# An antibody Fv against the helical face of a RelE/ParE toxin

A histidine sits at the heart of this site, with aliphatic side chains on one flank and arginines and carboxylates on the other. It belongs to a type II toxin-antitoxin system RelE/ParE family toxin from Rhodobacterales.

Target: MQVLAHPLLRRDIEGLAEHVHAVSGSADAARRRLREVHDLIEQVIENPSLGTSVGEALPGWRVRHGGRGRRITLVFRHDAEADEIHLALVSFGGEDWANRSPGRTTHFPDR

Starting Fv: VH: QVQLLESGAELARPGASVKLSCKASGYTYTDDISQWVRQRPGQGLEWIGAIRFSDGRTRYSQKFKGKATLTADTSSSTASMQLSSLASEDSAVYYCARENDYDDYWGQGTSVTVSS VL: DIQMTQSPSSLSASLGGKVTITCKANQDVLPFLAWYQHKPGKGPRLLIYYASLRESGISSRFSGSGSGRDYSFSISNLEPEDAATYYCLQHFTGTATFGGGTKLEIK

Structure prediction before any mutation:
């Protein structure tokens, strides 16, 4: 199984860490949230059936929440035929991942 | 002042098993990840596997599946690795590591020597 | 398991100089990549995590960058204590993989 990240996924993760550091004043708090992002990605790779459907307009796309307080959100799709997992976006807190999802379903890099 | 207290050096015969342990002290939070790494003589570091204390979830390098078995005991803050079916190529220095929300701690290494 | 190619395997440099070490993965590892220092008789020491973030207490002379499959690590203003073997570690898909290591000597 191959894992493909949307080109903007890194900016999501970096933005999450920067936000947590800025709000808390703590590099340790940001490190903890990065660990939680990593754990959520691992869980989805191991079991892509986790989470719930993003919505009717995006069939096959799923969302899973994780981390302390369930404040981290990962949007992904499992293409079982191609044996691929596509990681579309990561959000934190009250960020509107649902409205961001349609813009993230294309432009994944080739294998 | 966190310390990782490692079990002592091991001398084993081919085909035997050994169990290495790694206990954290000076530390109040136990929802950690423990990792194990080895270095054979003249070689680089090899990642063996990891275990999460909170749920016992394990990960193994493909090379060490069936060779290493990781366990964790939250009440004693101890992670253990059992190495089975030992062969001469398993002679190495073995390191444990503990990762929490704040820091990454490493032991000084435990020698395992397999000889007939 | 993801394979990591680290280069160079050894390196010699002068005090006050700068060195750069690279790691390349055989697939995208996102920025879940760390850099370690290892000296004989001691445990490994984490320097950089998440490709570019310095561990607490690590000098700003150490830096990391990169994304996707390609990562770099640099040490500026070299000091004698920087003599060690350096390793990248990817930790993306549930298992981790070290690069082959780079032995740094200071002239």
């Amino acid at each position: 199984m191959q894992v493909l990240a949307h080109p903007l996924l890194r900016r999501d993760i970096e933005g999450l860490a920067e936000h947590v550091h800025a709000v808390s004043g703590s590099a340790d708090a940001a490190r903890r949230r990065l660990r939680e992002v990593h754990d959520l990605i691992e869980q989805v790779i191991e079991n892509p059936s986790l989470g719930t459907s993003v919505g009717e307009a995006l069939p096959g796309w799923r969302v899973r929440h994780g981390g302390r307080g369930r404040r981290i959100t990962l949007v992904f799709r499992h293409d079982a035929e191609a044996d691929e997992i596509h990681l579309a976006l990561v959000s934190f807190g009250g960020e509107d991942w649902a409205n961001r999802s349609p813009g993230r379903t294309t432009h994944f890099p080739d294998r | 002042q966190v310390q990782l207290l490692e079990s002592g050096a091991e001398l084993a015969r081919p085909g035997a098993s050994v169990k290495l342990s790694c206990k954290a002290s000076g530390y109040t939070y136990t929802d950690d990840i423990s990792q194990w790494v080895r270095q054979r003589p003249g070689q680089g570091l090899e990642w063996i596997g990891a275990i999460r204390f909170s749920d016992g979830r394990t990960r193994y390098s493909q090379k060490f599946k069936g060779k290493a078995t990781l366990t964790a005991d939250t009440s004693s803050s101890t992670a253990s690795m059992q190495l089975s079916s030992l062969a001469s190529e398993d002679s190495a220095v073995y390191y444990c590591a503990r990762e929490n929300d704040y820091d990454d701690y490493w032991g000084q290494g435990t020698s395992v020597t397999v000889s007939s | 398991d993801i394979q990591m190619t680290q280069s160079p395997s050894s390196l010699s440099a002068s005090l006050g100089g700068k060195v750069t070490i690279t790691c390349k993965a055989n697939q995208d590892v996102l920025p879940f990549l760390a850099w370690y220092q290892h000296k004989p008789g001691k445990g490994p020491r984490l320097l950089i995590y998440y490709a570019s973030l310095r561990e607490s207490g690590i000098s700003s002379r150490f830096s990391g960058s990169g994304s996707g499959r390609d990562y770099s690590f640099s040490i500026s203003n070299l000091e004698p204590e920087d003599a060690a073997t350096y390793y990248c570690l990817q930790h993306f898909t549930g298992t981790a993989t070290f690069g082959g290591g780079t032995k740094l000597e200071i002239k």

All structures and binding effects here were computed, not measured. HC and LC mark the binder's heavy and light chains, numbered sequentially rather than by an antibody scheme; unprefixed residues are the target's.

## The heavy-chain loops and the charged flank

Trial 1 changed HC arginine 59, salt-bridged to Glu46, to lysine, and HC aspartate 103, which grazed Arg31, to tryptophan. The complex's predicted stability was essentially unchanged. HC Lys59 paired with Glu42 and Glu46, plausibly doing the arginine's job, while HC Trp103 found no lasting partner.

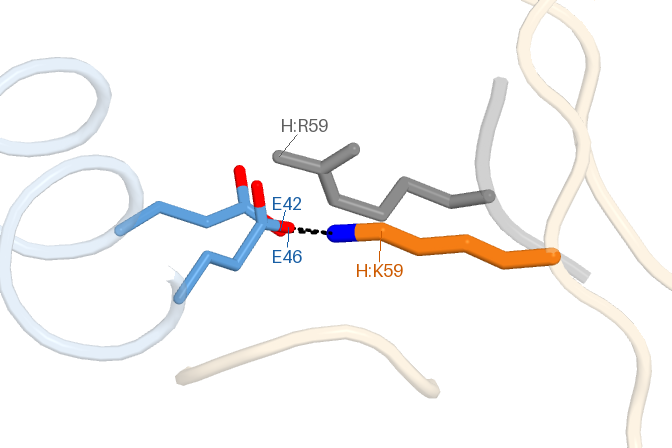
HC arginine 59 to lysine, with the old side chain gray, the new one orange, and target Glu42 and Glu46 blue. Throughout, dashed lines are the polar contacts of just the one model drawn; the discussion ignores those that don't recur across predictions.

Trial 2 combined HC arginine 57 to histidine, HC tyrosine 102 to lysine and LC histidine 91 to asparagine. The originals respectively skimmed Gln43 and Glu46, leaned on Asp28, and held His38 by packing and a backbone hydrogen bond. The computed effect was neutral. The Asp28 and His38 contacts survived, perhaps explaining the tolerance, and new hydrogen bonds to Glu46 and Arg31 brought no net advantage.

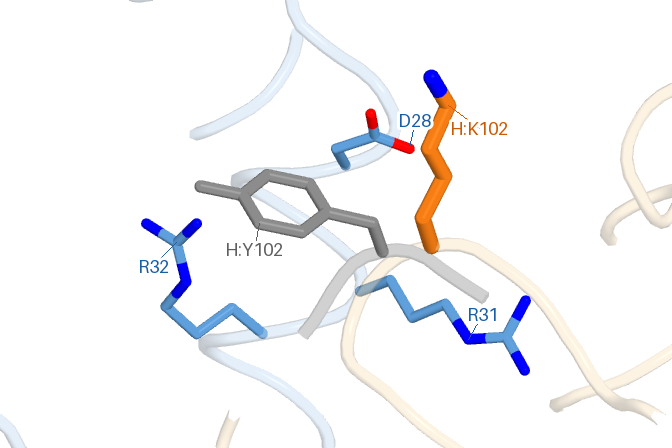
HC tyrosine 102 to lysine, with Asp28, Arg31 and Arg32.

## The light chain around His38 and Arg10

Trial 3 changed LC phenylalanine 32, which lay against His38 and Ile41, to serine. This variant was predicted to bind far worse, and it could not be placed reliably. A small hydroxyl side chain probably cannot cover the surface the ring buried.

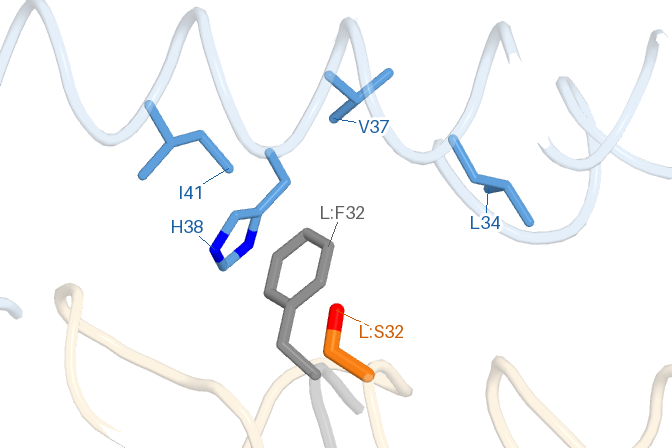
LC phenylalanine 32 to serine, with Leu34, Val37, His38 and Ile41.

Trial 4 changed LC alanine 51, a CDR-L2 residue without a steady partner, to aspartate. With it in place, the binder was predicted to outbind the running best, and the substitution was kept. LC Asp51 formed a salt bridge with Arg10, which also gained a backbone hydrogen bond from LC Leu30. Together these apparently outweighed repulsion from nearby Glu14.

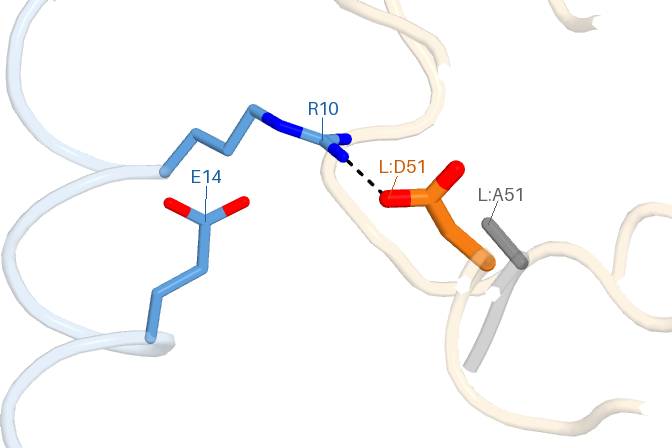
LC alanine 51 to aspartate, with Arg10 and Glu14.

## Both chains, from the strands to Arg35

Trial 5 made three substitutions: HC isoleucine 33 to proline, HC aspartate 103 to glutamate and LC proline 31 to lysine. The first two had brushed Arg35 and Arg31, and the third had rested on Arg10 and Ile13. Expected binding was much weaker, with no dependable pose. A lysine beside Arg10 may be repelled, though it was not tested alone.

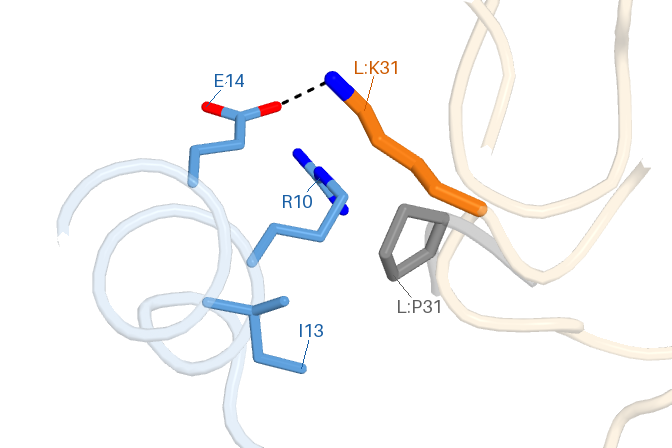
LC proline 31 to lysine, with Arg10, Ile13 and Glu14.

Trial 6 changed LC tyrosine 49 to aspartate, LC tyrosine 50 to methionine and LC phenylalanine 92 to valine. These had covered Arg31, Leu34 and Val3, the last also making a backbone hydrogen bond to His38. The modelled complex was greatly destabilized and its geometry became uncertain. Losing three rings likely removed too much packing.

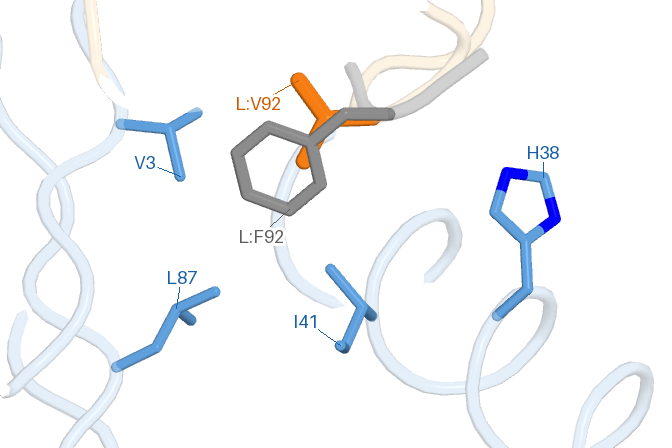
LC phenylalanine 92 to valine, with Val3, His38, Ile41 and Leu87.

Trial 7 combined HC arginine 52 to phenylalanine, HC asparagine 100 to aspartate and LC leucine 30 to valine. The arginine had paired with Asp39, the asparagine had grazed Arg35, and the leucine had contacted Ala5, Leu9 and Arg10. The computed effect was strongly unfavorable. No trustworthy structure emerged to explain it, though valine may fit the leucine's patch poorly.

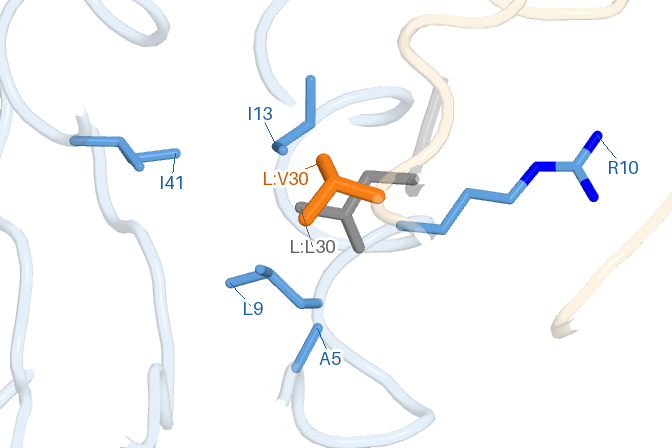
LC leucine 30 to valine, with Ala5, Leu9 and Arg10.

Trial 8 changed that same LC leucine 30 to phenylalanine, and HC aspartate 31, which had a backbone hydrogen bond to Arg35, to asparagine. The variant bound far worse in the prediction and lacked a convincing pose. I suspect the ring crowded the leucine's niche, but the lost negative charge could also matter.

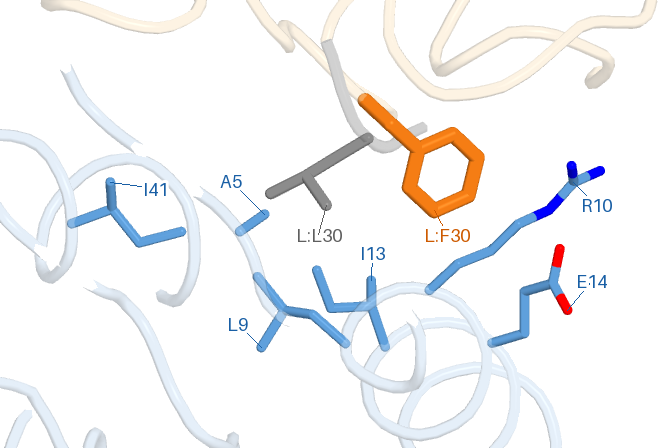
LC leucine 30 to phenylalanine, with Ala5, Leu9, Arg10 and Ile13.

Trial 9 joined HC glutamate 99 to isoleucine and HC tyrosine 102 to phenylalanine with LC proline 31 to lysine. The glutamate had skimmed Arg35, the tyrosine had engaged Asp28 and Arg31, and the proline Arg10 and Ile13. The modelled binder fell far short of the running best and could not be positioned with confidence. Extra net positive charge may suit this arginine-rich surface badly.

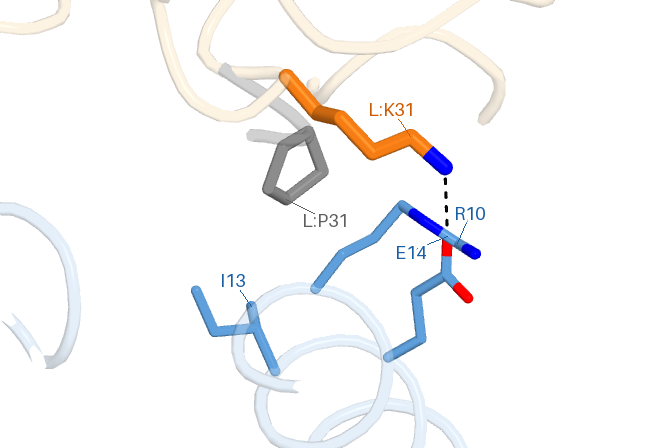
LC proline 31 to lysine, beside Arg10, Ile13 and Glu14.

## The rim along the His38 helix

Trial 10 changed HC arginine 52, bridged to Asp39 but close to Arg35, to tyrosine. Expected binding was on par with the running best. The tyrosine only brushed Glu42, and HC Arg57 lost its salt bridge to Glu46. Relief of repulsion from Arg35 may have offset the lost ion pairs.

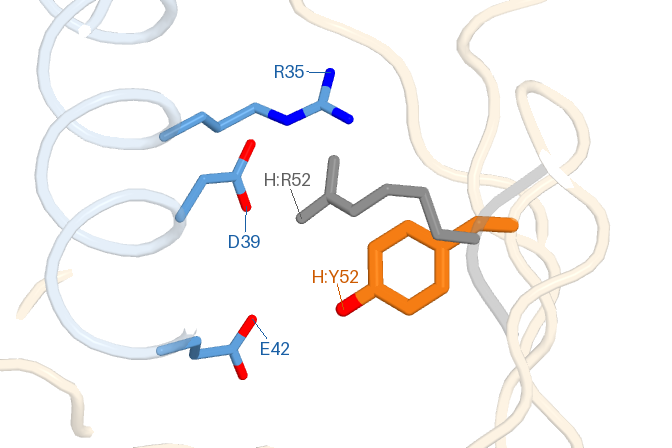
HC arginine 52 to tyrosine, with Arg35, Asp39 and Glu42.

Trial 11 changed HC aspartate 103 to glycine and LC leucine 53 to tyrosine, residues that scarcely reached Arg31 and Leu34. The pair greatly stabilized the predicted complex and was carried forward. LC Tyr53 settled onto Leu34 and HC Glu99 onto Arg35, while HC Tyr102 left Asp28. Better burial of Leu34 and a more flexible CDR-H3 could each have contributed.

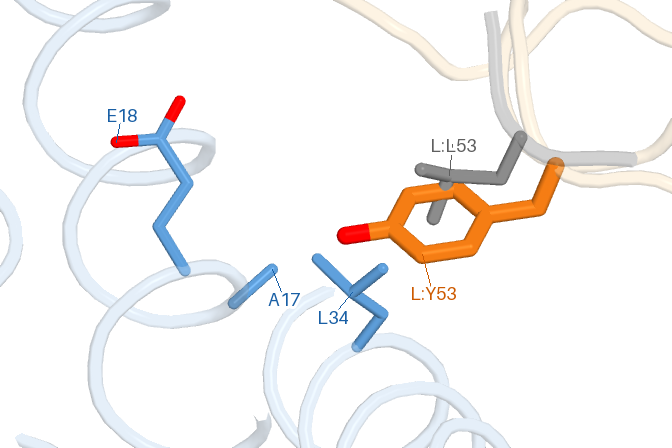
LC leucine 53 to tyrosine, with Ala17, Glu18 and Leu34.

Trial 12 changed HC glycine 103, still at the edge of Arg31, to tryptophan. The computed effect was unfavorable. The indole made no lasting contact, and despite gains elsewhere, HC Asp31 and HC Glu99 let go of Arg35, and HC Arg52 of Asp39. Since tryptophan had been tolerated in place of aspartate in trial 1, this may reflect a particular advantage of glycine.

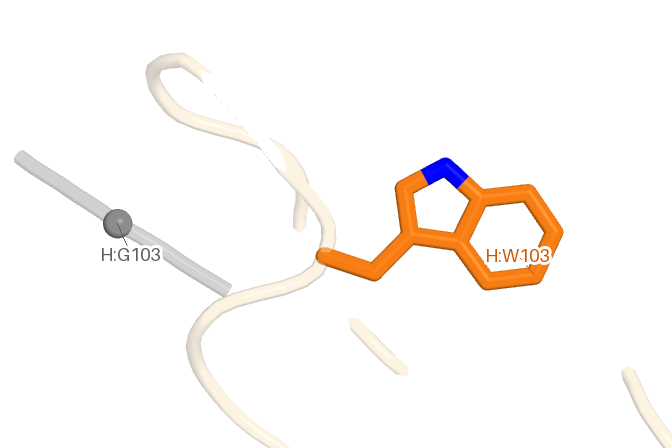
HC glycine 103 to tryptophan, with the old binder laid onto the new pose and no target residue close enough to draw.

Trial 13 changed HC arginine 57 to histidine and LC threonine 93 to glycine. The arginine had bridged Asp39 and Glu42 and lain on Glu46, while the threonine touched Val3. This variant was predicted to bind about the same and was not kept. HC His57 hydrogen-bonded to Glu46 and LC Gly93 made a backbone hydrogen bond to Glu42, perhaps compensating for the salt bridges.

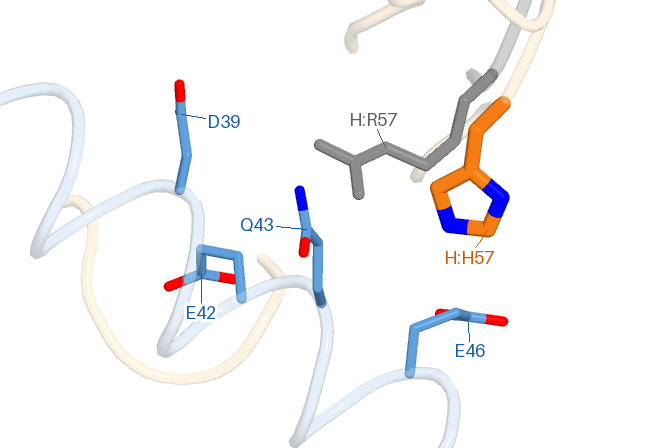
HC arginine 57 to histidine, with Asp39, Glu42, Gln43 and Glu46.

## The patch around Ile13 and Leu34

Trial 14 combined HC aspartate 32 to phenylalanine, LC tyrosine 50 to tryptophan and LC tyrosine 53 to leucine. The aspartate had grazed Arg35; both tyrosines had covered Leu34, with LC Tyr50 also hydrogen-bonding to the Arg35 backbone. The modelled binder badly underperformed the running best. LC Trp50 spread over Ile13, Leu34, Val37 and His38 but lacked that bond, LC Leu53 hardly reached Leu34, and HC Phe32 had no steady partner. The larger ring's extra contacts apparently could not repay the losses.

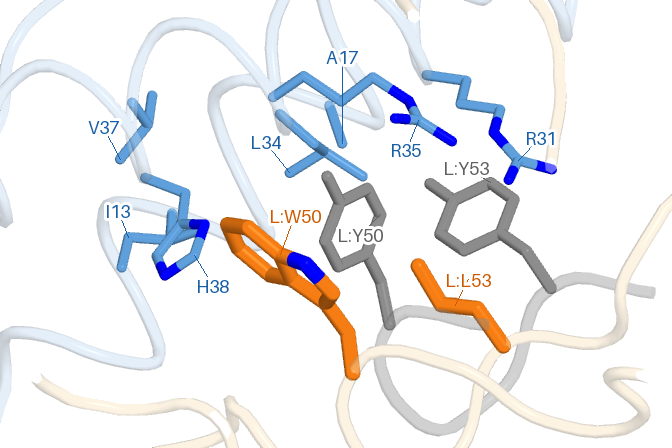
LC tyrosine 50 to tryptophan and LC tyrosine 53 to leucine, with Ile13, Leu34, Arg35, Val37 and His38.

Trial 15 changed HC threonine 30 to proline, HC arginine 57 to histidine and LC proline 31 to isoleucine. The threonine had no regular contact, the arginine had engaged Asp39, Glu42 and Glu46, and the proline Arg10 and Ile13. Expected binding was stronger, making this the running best. LC Ile31 kept the proline's partners and reached Glu14 and Leu34, whereas HC Pro30 made no steady contact and HC His57 only skimmed Glu46. That points toward the isoleucine's packing, although no variant isolated it.

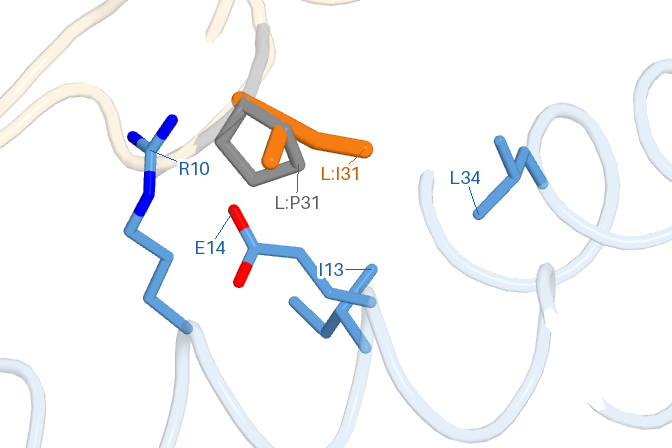
LC proline 31 to isoleucine, with Arg10, Ile13, Glu14 and Leu34.

Trial 16 changed that broadly packed LC isoleucine 31 to alanine, LC tyrosine 49, on Arg31, to glutamine, and LC threonine 93, on Ile45, to tyrosine. The predicted complex was sharply destabilized. LC Ala31 retained only Arg10 and LC Gln49 hardly met Arg31, although LC Tyr93 added Val3. Lost packing at the first two positions is the likeliest cause.

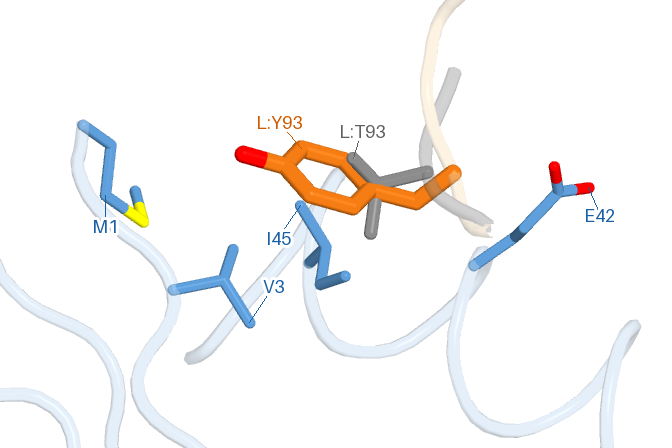
LC threonine 93 to tyrosine, with Met1, Val3, Glu42 and Ile45.

Trial 17 changed LC leucine 30, on Ala5, Leu9 and Arg10, to isoleucine, and LC isoleucine 31, on Arg10, Ile13, Glu14 and Leu34, to proline. The computed effect was strongly unfavorable. LC Ile30 missed Leu9, LC Pro31 held only Ile13, and hydrogen bonds from LC Tyr50 and LC Phe92 disappeared. Earlier running bests had carried that proline, so the β-branched LC Ile30 may have added a cost of its own.

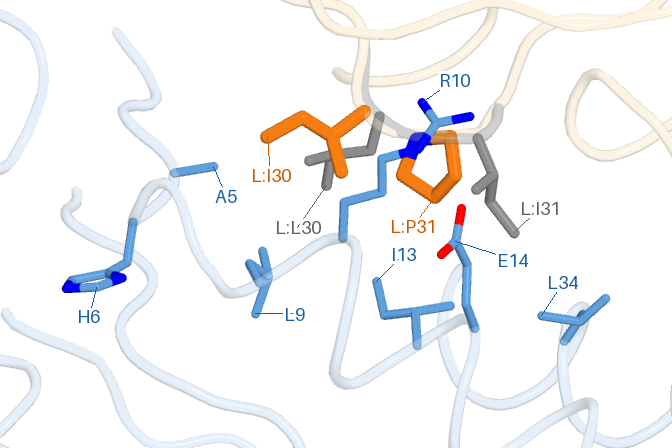
LC leucine 30 to isoleucine and LC isoleucine 31 to proline, with Ala5, Leu9, Arg10, Ile13 and Leu34.

## The whole interface

The overall best came from trial 15 and was predicted to bind far better than the start, with a confidently modelled interface. It had acquired HC Pro30, HC His57, HC Gly103, LC Ile31, LC Asp51 and LC Tyr53.

Final Fv: VH: QVQLLESGAELARPGASVKLSCKASGYTYPDDISQWVRQRPGQGLEWIGAIRFSDGHTRYSQKFKGKATLTADTSSSTASMQLSSLASEDSAVYYCARENDYGDYWGQGTSVTVSS VL: DIQMTQSPSSLSASLGGKVTITCKANQDVLIFLAWYQHKPGKGPRLLIYYDSYRESGISSRFSGSGSGRDYSFSISNLEPEDAATYYCLQHFTGTATFGGGTKLEIK

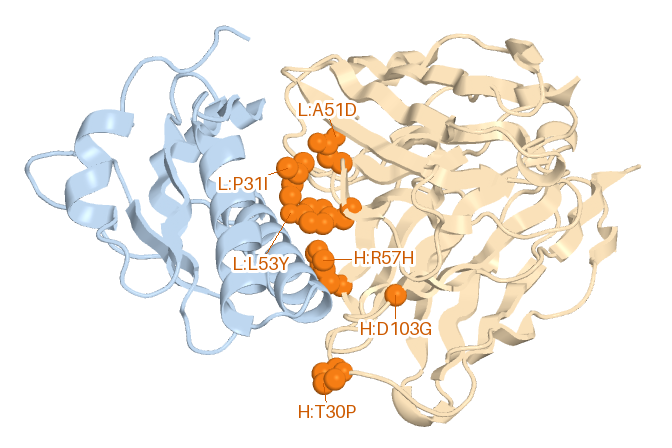
The final complex, with the target pale blue, the binder pale orange and side chains that differ from the start as orange spheres.

The predictions favor close hydrophobic packing by the light chain: LC Leu30 on Ala5 and Leu9, LC Ile31 across Ile13 and Leu34, and LC Phe32 on His38 and Ile41. They also favor aromatic rings at LC 49, 50, 53 and 92 to cover Arg31, Leu34 and Val3. Of all these positions, only LC 32 was tested alone.

Around that core, the modelled interface meets arginines with carboxylates. LC Asp51 on Arg10 has direct support from a single substitution, while LC Glu55 pairs with Arg31, HC Glu99 with Arg35, and HC Asp101 with Arg32 and Arg35. Glycine is preferred to tryptophan at HC 103, and HC 52, 57 and 59, facing the acidic rim, appear tolerant. The predictions argue against serine at LC 32 and, less certainly because the substitutions came in groups, against reshaping LC Leu30, placing lysine beside Arg10, or stripping the light chain of its aromatic rings.